The target is the transcriptional activator of the 4-hydroxyphenylacetate 3-monooxygenase operon, a XylS/AraC family protein from Enterobacteriaceae. Its sequence, which may cover a single domain, is: MEQLPGREHTLTLLAQAVFTLLLRNAKLDDHAASGMRGELKLFQRFNMLIESHFHQHWTVPDYANELHITESRLTDICRRFANRPPKRLIFDRQLREAKRLLLFSDNAVNNIAWQLGFKDPAYFARFFNRLVGCSPSAYRAKKVPVT

The site spans helices and adjoining loops, and mixes aromatic side chains with basic ones. The binder is a 126-residue nanobody with this starting sequence: EVQLVESGGGVVQPGGSLRLSCAASGFMFHLDNMHWVRQAPGKGPEWVSSIDGILDTILYADSVKGRFTISRDNSKNTLYLQMNSLRPEDTALYYCARTRDEISTFSRDLSYLDYSSQGTLVTVSS

Computed backbone of the complex, before any changes:
């Protein structure tokens, strides 16, 4: 599986920005910097868990339990490091894969729903429409044929 | 099989509080749009509140804004309605509901909702 070139560069820039922020905060309060480093590790592990489980439809409580923290703490961590709730980070990963399959494969929409772990294609259609603003079939219909 | 079972109703005095629960099973609760509907004696059904499973948008009827709070707990597949500052006009049979399977939009329109469960009775009287 190939990675898009901008993904690695983007992740590097994000890591550098976080590292610089942590160094700045360490000059102000060593206890605060230590706490922020611990929360950063939890956030990174959360993202790793999303990659492993996004097709299994784990909910925010499932991830919080695996991380051994409360939902409230996970929410605060995600707001701090991503300016988004944890549910949105999970959905973004599912949505990114849905778009990839719709645009770069000929898989039937119902099979894509199954592949992403939706038990009922109607849930996939509602999910996609709510986040994108159109149906999966309409989204696919916009792709340019490769001839 | 889809099941919605309401509980937490009872008799309270005006100004009192109750918390309704709705235990859900047989569907992907964490993705579903959930709603509260009530029906007062001798009246038609009235939409009360909704919560979007995808974007977390919450809506309230004007008659309950500031007094009622809808919430959900995806670890227990349970929908809640916290009702504070209850008034006699809040007396009704309360149903939890989900959006009908064929509907893909988030809507407060009663015709889009499935509320055929038993409900739980709330009586507000002195």
């Amino acid at each position: 599986m190939e990675q898009l070139p901008g993904r690695e560069h983007t992740l590097t820039l994000l890591a550098q920005a976080v590292f610089t922020l942590l160094l700045r905060n360490a000059k102000l309060d060593d206890h605060a910097a230590s706490g922020m480093r611990g929360e950063l590790k939890l956030f990174q592990r959360f993202n790793m868990l999303i990659e492993s489980h996004f097709h299994q439809h784990w909910t925010v409580p499932d991830y919080a339990n695996e991380l051994h923290i409360t939902e409230s703490r996970l929410t605060d961590i995600c707001r701090r490091f991503a300016n988004r709730p944890p549910k949105r980070l999970i959905f973004d990963r599912q949505l990114r894969e849905a778009k990839r399959l719709l645009l770069f494969s000929d898989n039937a929409v119902n099979n894509i729903a199954w592949q992403l772990g939706f038990k009922d294609p109607a849930y996939f259609a509602r999910f996609f429409n709510r986040l994108v603003g159109c149906s999966p079939s309409a989204y696919r219909a916009k792709k340019v044929p490769v001839t | 099989e889809v099941q919605l079972v309401e509980s937490g109703g009872g008799v309270v005095q005006p100004g009192g509080s109750l918390r309704l629960s709705c235990a859900a099973s047989g569907f992907m609760f964490h993705l579903d749009n959930m709603h509260w509907v009530r029906q007062a004696p001798g009246k038609g059904p009235e939409w009360v509140s909704s919560i979007d499973g995808i974007l977390d948008t919450i809506l309230y009827a004007d008659s309950v804004k500031g007094r009622f709070t809808i919430s959900r707990d995806n670890s227990k597949n349970t929908l809640y309605l916290q009702m504070n500052s209850l008034r006699p006009e809040d007396t009704a049979l309360y149903y939890c509901a989900r959006t009908r399977d064929e509907i893909s939009t988030f809507s407060r329109d009663l015709s889009y909702l499935d509320y055929s469960s038993q409900g739980t009775l709330v009586t507000v009287s002195s």

Numbering runs sequentially along each chain and follows no antibody scheme. The target's helices contribute K87, F91, Y123, R126, F127 and R130, among others, while its loops supply H57, T59 and G117 through D120. All structures and binding effects here are computed rather than measured, and may be mistaken. Each mutant is made from and compared with the baseline, the best design so far. Edits always refer to the binder.

The first mutant, M28N, replaces a methionine that lies against target H57, F118, K119 and Y123 and makes a backbone hydrogen bond to Y123. It is predicted to bind far more weakly. No reliable bound structure emerges, probably because short, polar asparagine cannot cover this largely aromatic patch.

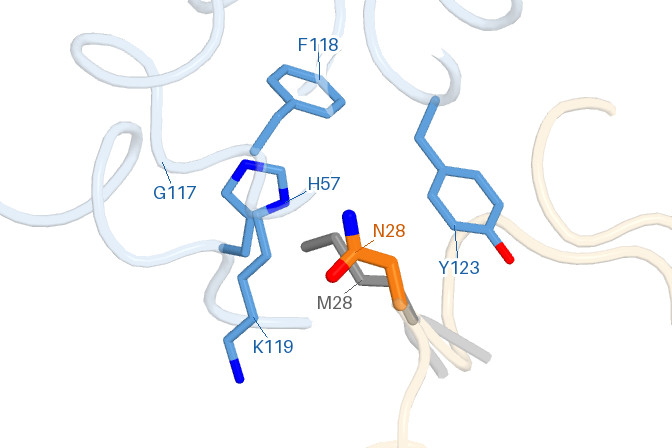
M28N beside target H57, G117, F118, K119 and Y123, with the old side chain gray, the new one orange and target residues blue. Only one of the repeated predictions is pictured each time, with dashes for its possible hydrogen bonds; a bond that most other predictions lack is treated as absent in the text.

L31K puts lysine in place of a leucine that contacts target F91, F118 and Y123. Predicted binding is much weaker, and the nanobody's placement becomes uncertain. Burying a charge among three aromatic rings is the likely cost.

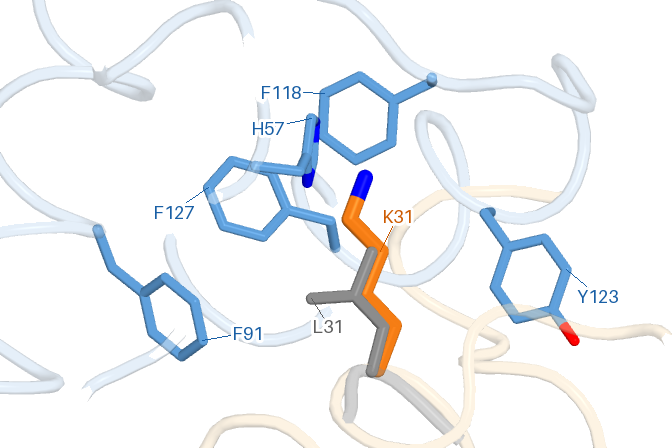
L31K laid onto the baseline pose, with target H57, F91, F118, Y123 and F127.

H30T/D32M alters two hydrogen-bonding residues: binder H30 bonds to target H57 and touches T59, while binder D32 bonds to target Y123. The pair is predicted to bind far more weakly. With no dependable complex to inspect, the loss cannot be assigned to either edit.

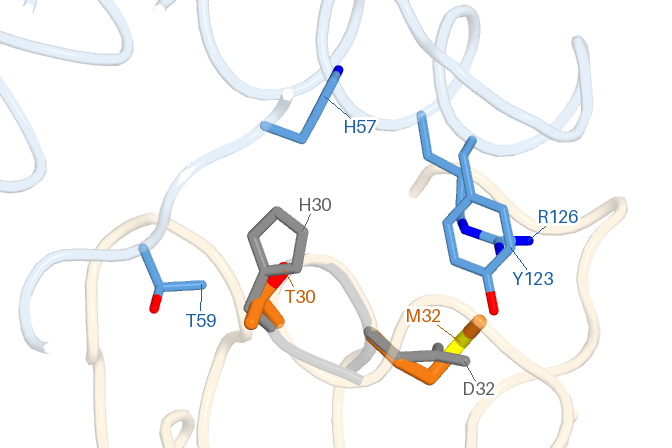
H30T/D32M superimposed on the baseline pose, with target H57, T59, Y123 and R126.

I54V trims one carbon from an isoleucine nestled among target F91, F127, R130 and L131. Binding is expected to be far weaker, and the model settles on no clear arrangement. This hydrophobic patch may need the full reach of isoleucine.

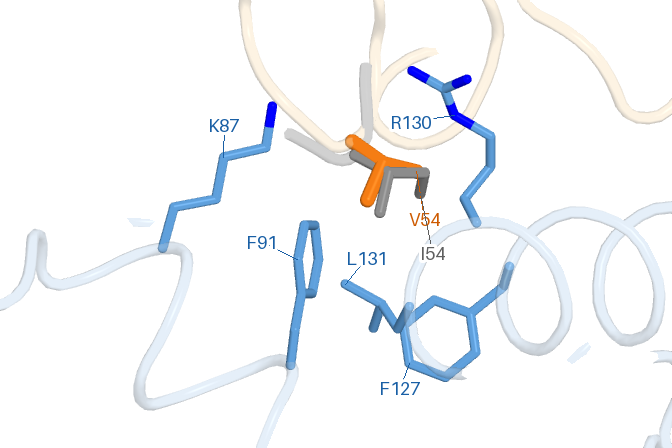
I54V with target K87, F91, F127, R130 and L131.

R98V removes an arginine that hydrogen bonds to target Y123 but sits near the like charge of target R126. The mutant is predicted to bind much more weakly. It yields no trustworthy structure, so contacts cannot explain the result; the arginine may help shape the binder's own loops.

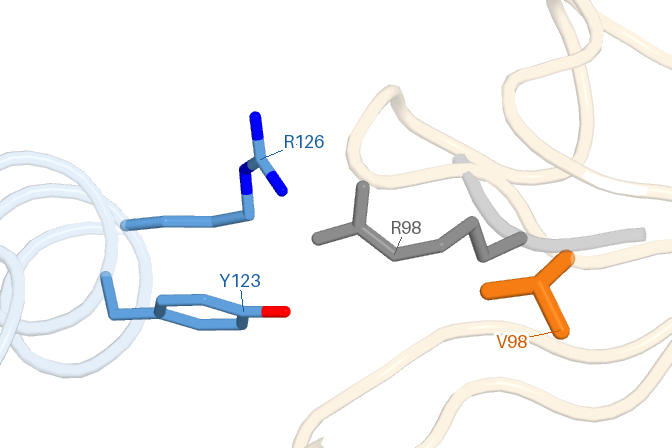
R98V with target Y123 and R126.

D101L changes an aspartate whose only contact is a backbone hydrogen bond to target R126. This mutant is predicted to bind more tightly and becomes the baseline. Leucine keeps that bond and adds packing against target D120, A122 and Y123. Binder R100 gains a backbone hydrogen bond to R126, binder S104 reaches target N129, and binder R98 no longer sits close to the charge of R126. A nonpolar side chain probably suits this surface better than an acid placed near D120.

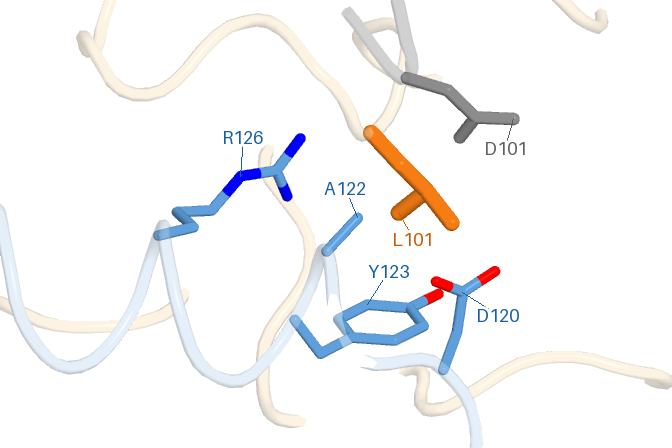
D101L with target D120, A122, Y123 and R126.

M28W puts tryptophan where methionine meets target H57, F118, K119 and Y123. The prediction is for far weaker binding. Tryptophan retains those contacts, although binder H30 loses its hydrogen bond to target H57. A bulky, rigid ring may disturb its neighbors, but the contacts hardly account for so large a drop.

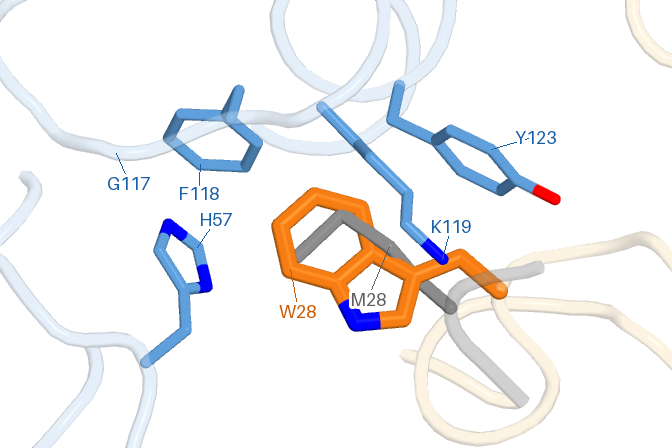
M28W with target H57, G117, F118, K119 and Y123.

N33D/S104L edits an asparagine that grazes target R126 and a serine resting on target N129. The mutant is predicted to bind more tightly, and both edits join D101L in the baseline. Binder D33 forms a salt bridge with target R130. Binder L104 covers target A125, R126 and N129 and makes a backbone hydrogen bond to R130, against which binder D52 now also packs. Charge pairing and added nonpolar contact could both contribute, and this mutant does not separate them.

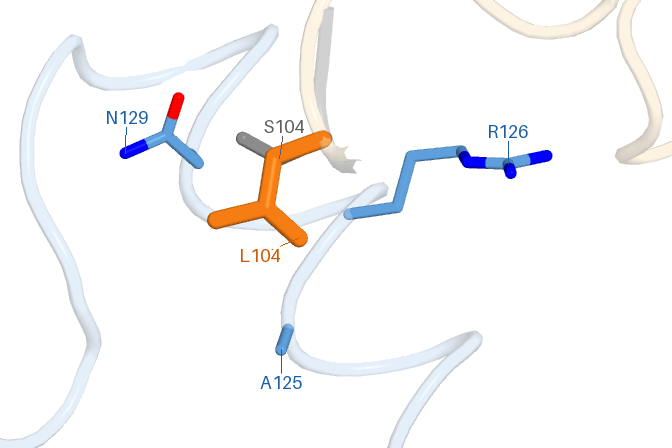
S104L with target A125, R126 and N129.

H30D/D33N replaces the histidine that contacts target H57 and T59 and reverts the aspartate paired with target R130. Computed binding is far weaker, with no convincing docked structure. Removing the salt bridge, placing a short acid at binder position 30, or both may be responsible.

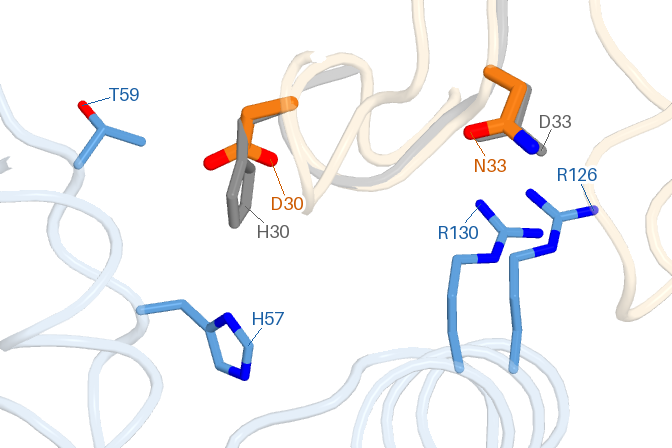
H30D/D33N laid onto the baseline pose, with target H57, T59, R126 and R130.

H30Y/T99Q changes the same histidine along with a threonine that only brushes target R126. This combination is predicted to bind more weakly. Tyrosine still hydrogen bonds to target H57 and lies against H57, T59 and now F91, while glutamine stays marginal. Binder R98 loses its hydrogen bond to target Y123. The larger ring may nudge the interface, but the contacts point to no clear cause.

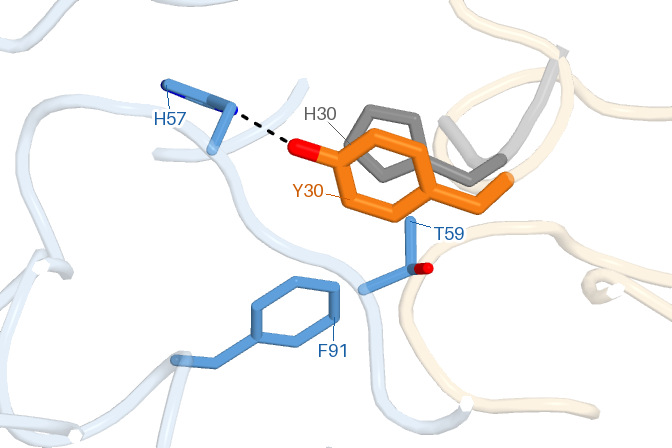
H30Y with target H57, T59 and F91.

In H30N/D32I, the histidine is replaced together with an aspartate that hydrogen bonds to target Y123 and, in this baseline, forms a salt bridge with target R126. Weaker binding is predicted. Asparagine loses the bond to target H57 and scarcely reaches T59, while isoleucine rests on Y123 and R126. Binder D33 gains a salt bridge with R126, and binder R98 loses its bond to Y123. The missing H57 contact is a plausible cause, though the edits are not tested apart.

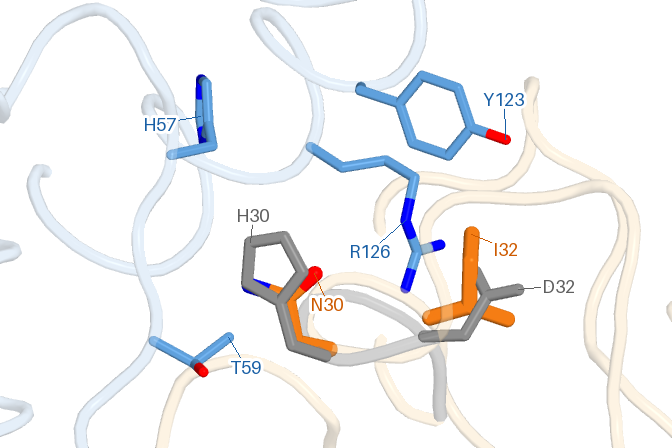
H30N/D32I with target H57, T59, Y123 and R126.

F27M/D32M swaps a phenylalanine at the fringe of target Y123 and the aspartate bonded to target Y123 and R126. The mutant is predicted to bind more tightly, so both edits are carried forward. Binder M27 remains peripheral, whereas M32 lies across target Y123 and R126. Binder D33 now pairs with R126 as well as R130, and binder N74 touches target T59. Binder D52 stops packing against R130, and binder R98 loses its bond to Y123, which therefore seems dispensable. Methionine may add packing while D33 takes over the charge pairing, although neither edit can be credited alone. The result also casts suspicion on H30T in the earlier H30T/D32M mutant, though that design lacked D33.

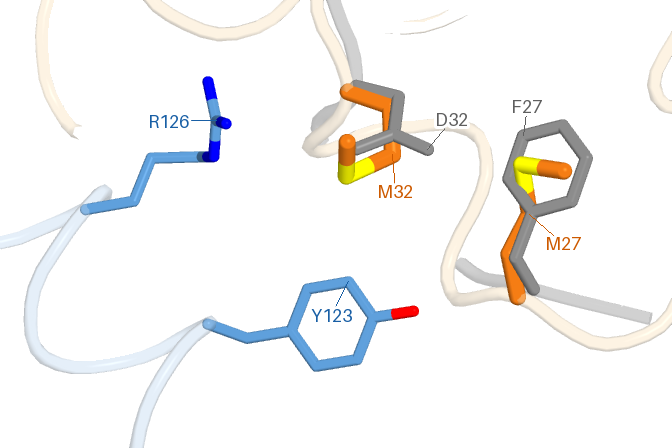
F27M/D32M with target Y123 and R126.

I54V/T99Q shortens the isoleucine set among target F91, F127, R130 and L131 and replaces the threonine at the edge of target R126. It is predicted to bind more weakly. Valine touches the same four residues and glutamine adds little, but binder R100 and I103 lose backbone hydrogen bonds to R126, and binder L101 leaves target D120. Looser packing by valine would agree with the single I54V mutant, although T99Q may also disturb its loop.

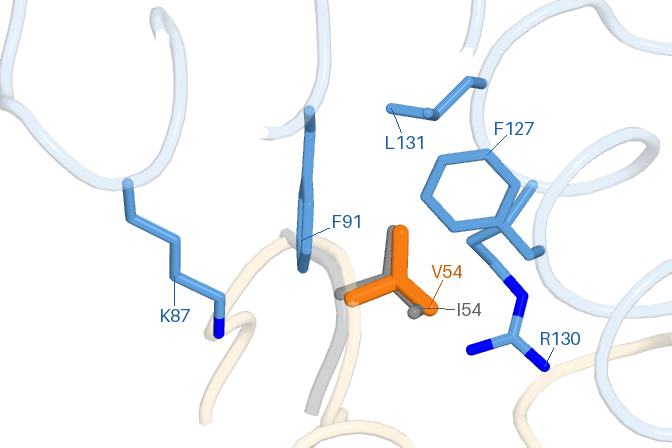
I54V with target K87, F91, F127, R130 and L131.

L31T/L101Y replaces two leucines, the first contacting target F91, F118 and Y123 and the second target D120, A122 and Y123. Predicted binding is much weaker. The nanobody shifts: of those partners, threonine keeps only Y123 and tyrosine only A122, and each makes a backbone hydrogen bond to target R126. Binder M28 loses contact with target H57 and F118, along with its backbone bond to Y123. New contacts from binder I54 to target Y123 and from binder F106 to target R130 apparently cannot offset the lost hydrophobic packing.

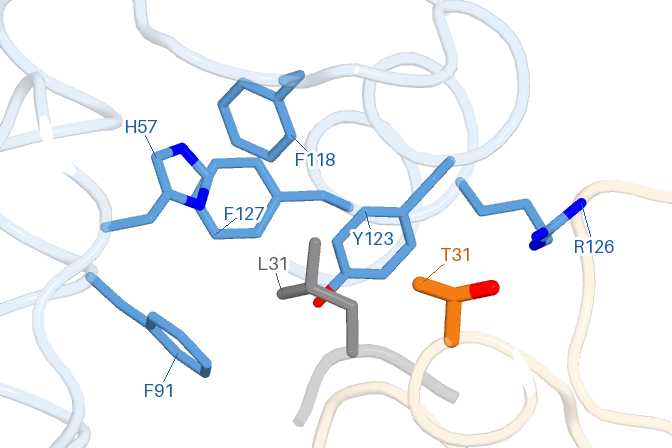
L31T with target H57, F91, F118, Y123, R126 and F127.

L31Y introduces an aromatic ring where leucine meets target F91, F118 and Y123. The mutant is expected to bind more weakly. Tyrosine hydrogen bonds to target H57 and Q94 and packs against H57, F91, F118 and F127, but no longer Y123. Binder H30 loses its hold on H57, suggesting that the larger side chain gains contacts at its neighbor's expense.

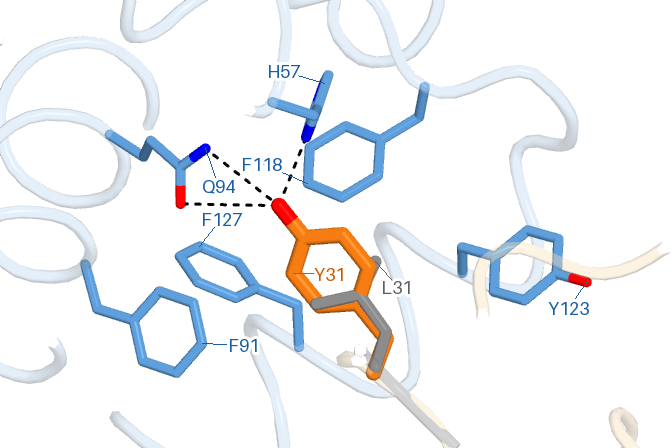
L31Y with target H57, F91, Q94, F118, Y123 and F127.

M28E/L101P changes the methionine lying on target H57, F118, K119 and Y123 and the leucine on target D120, A122 and Y123. Together the edits are predicted to weaken binding greatly. Glutamate hydrogen bonds to H57 and the K119 backbone but gives up F118. Proline packs only against Y123, with a backbone hydrogen bond to target R126. Binder H30 also parts from H57, and binder L31 from Y123. The new polar bonds probably cannot replace the nonpolar contact lost at both positions.

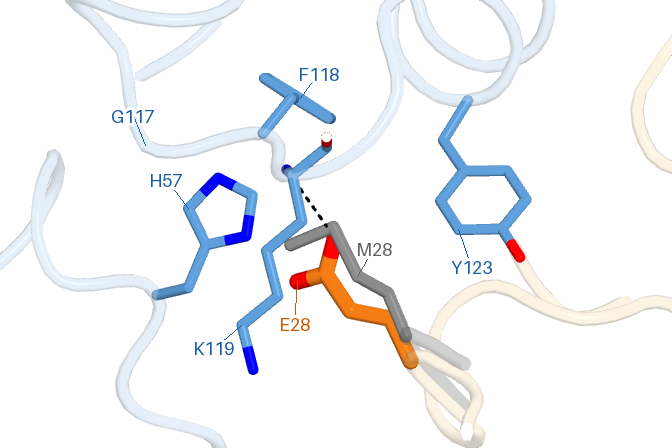
M28E with target H57, G117, F118, K119 and Y123.

The best design of the series is F27M/D32M/N33D/D101L/S104L. It is predicted to bind far more tightly than the starting nanobody, and its interface is modelled with confidence. Its sequence is: EVQLVESGGGVVQPGGSLRLSCAASGMMFHLMDMHWVRQAPGKGPEWVSSIDGILDTILYADSVKGRFTISRDNSKNTLYLQMNSLRPEDTALYYCARTRLEILTFSRDLSYLDYSSQGTLVTVSS

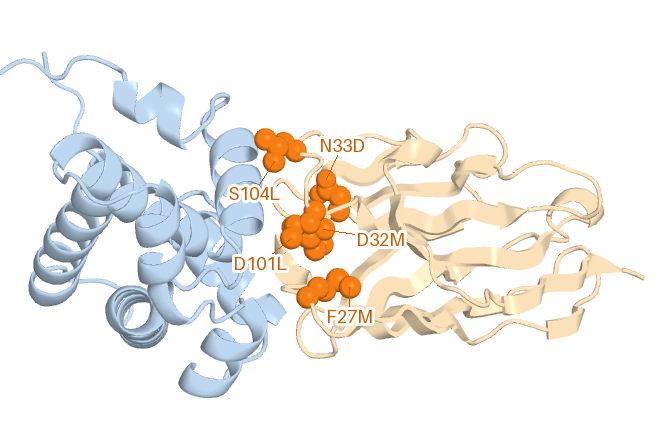
The whole final complex, with the target pale blue, the binder pale orange and side chains that differ from the start as orange spheres.

Against this target, the predictions favor nonpolar side chains of closely matched size on the aromatic surface formed by F91, F118, Y123 and F127. Binder M28, L31 and I54 fill that role, with H30 hydrogen bonding to target H57 alongside. Leucines at binder positions 101 and 104 and methionine at 32 extend the packing across target A122, Y123, A125 and R126, although only L101 is tested alone. The target's basic residues are met by acids: binder D33 pairs with R126 and R130, binder D52 with R130, and binder D56 with K87.

The predictions also favor keeping binder R98 despite the nearby positive charge, and H30, since every mutant lacking it fares worse, albeit always with a second edit. They disfavor polar or bulky replacements at binder positions 28 and 31, a shorter side chain at 54, and new hydrogen bonds gained at the cost of existing packing.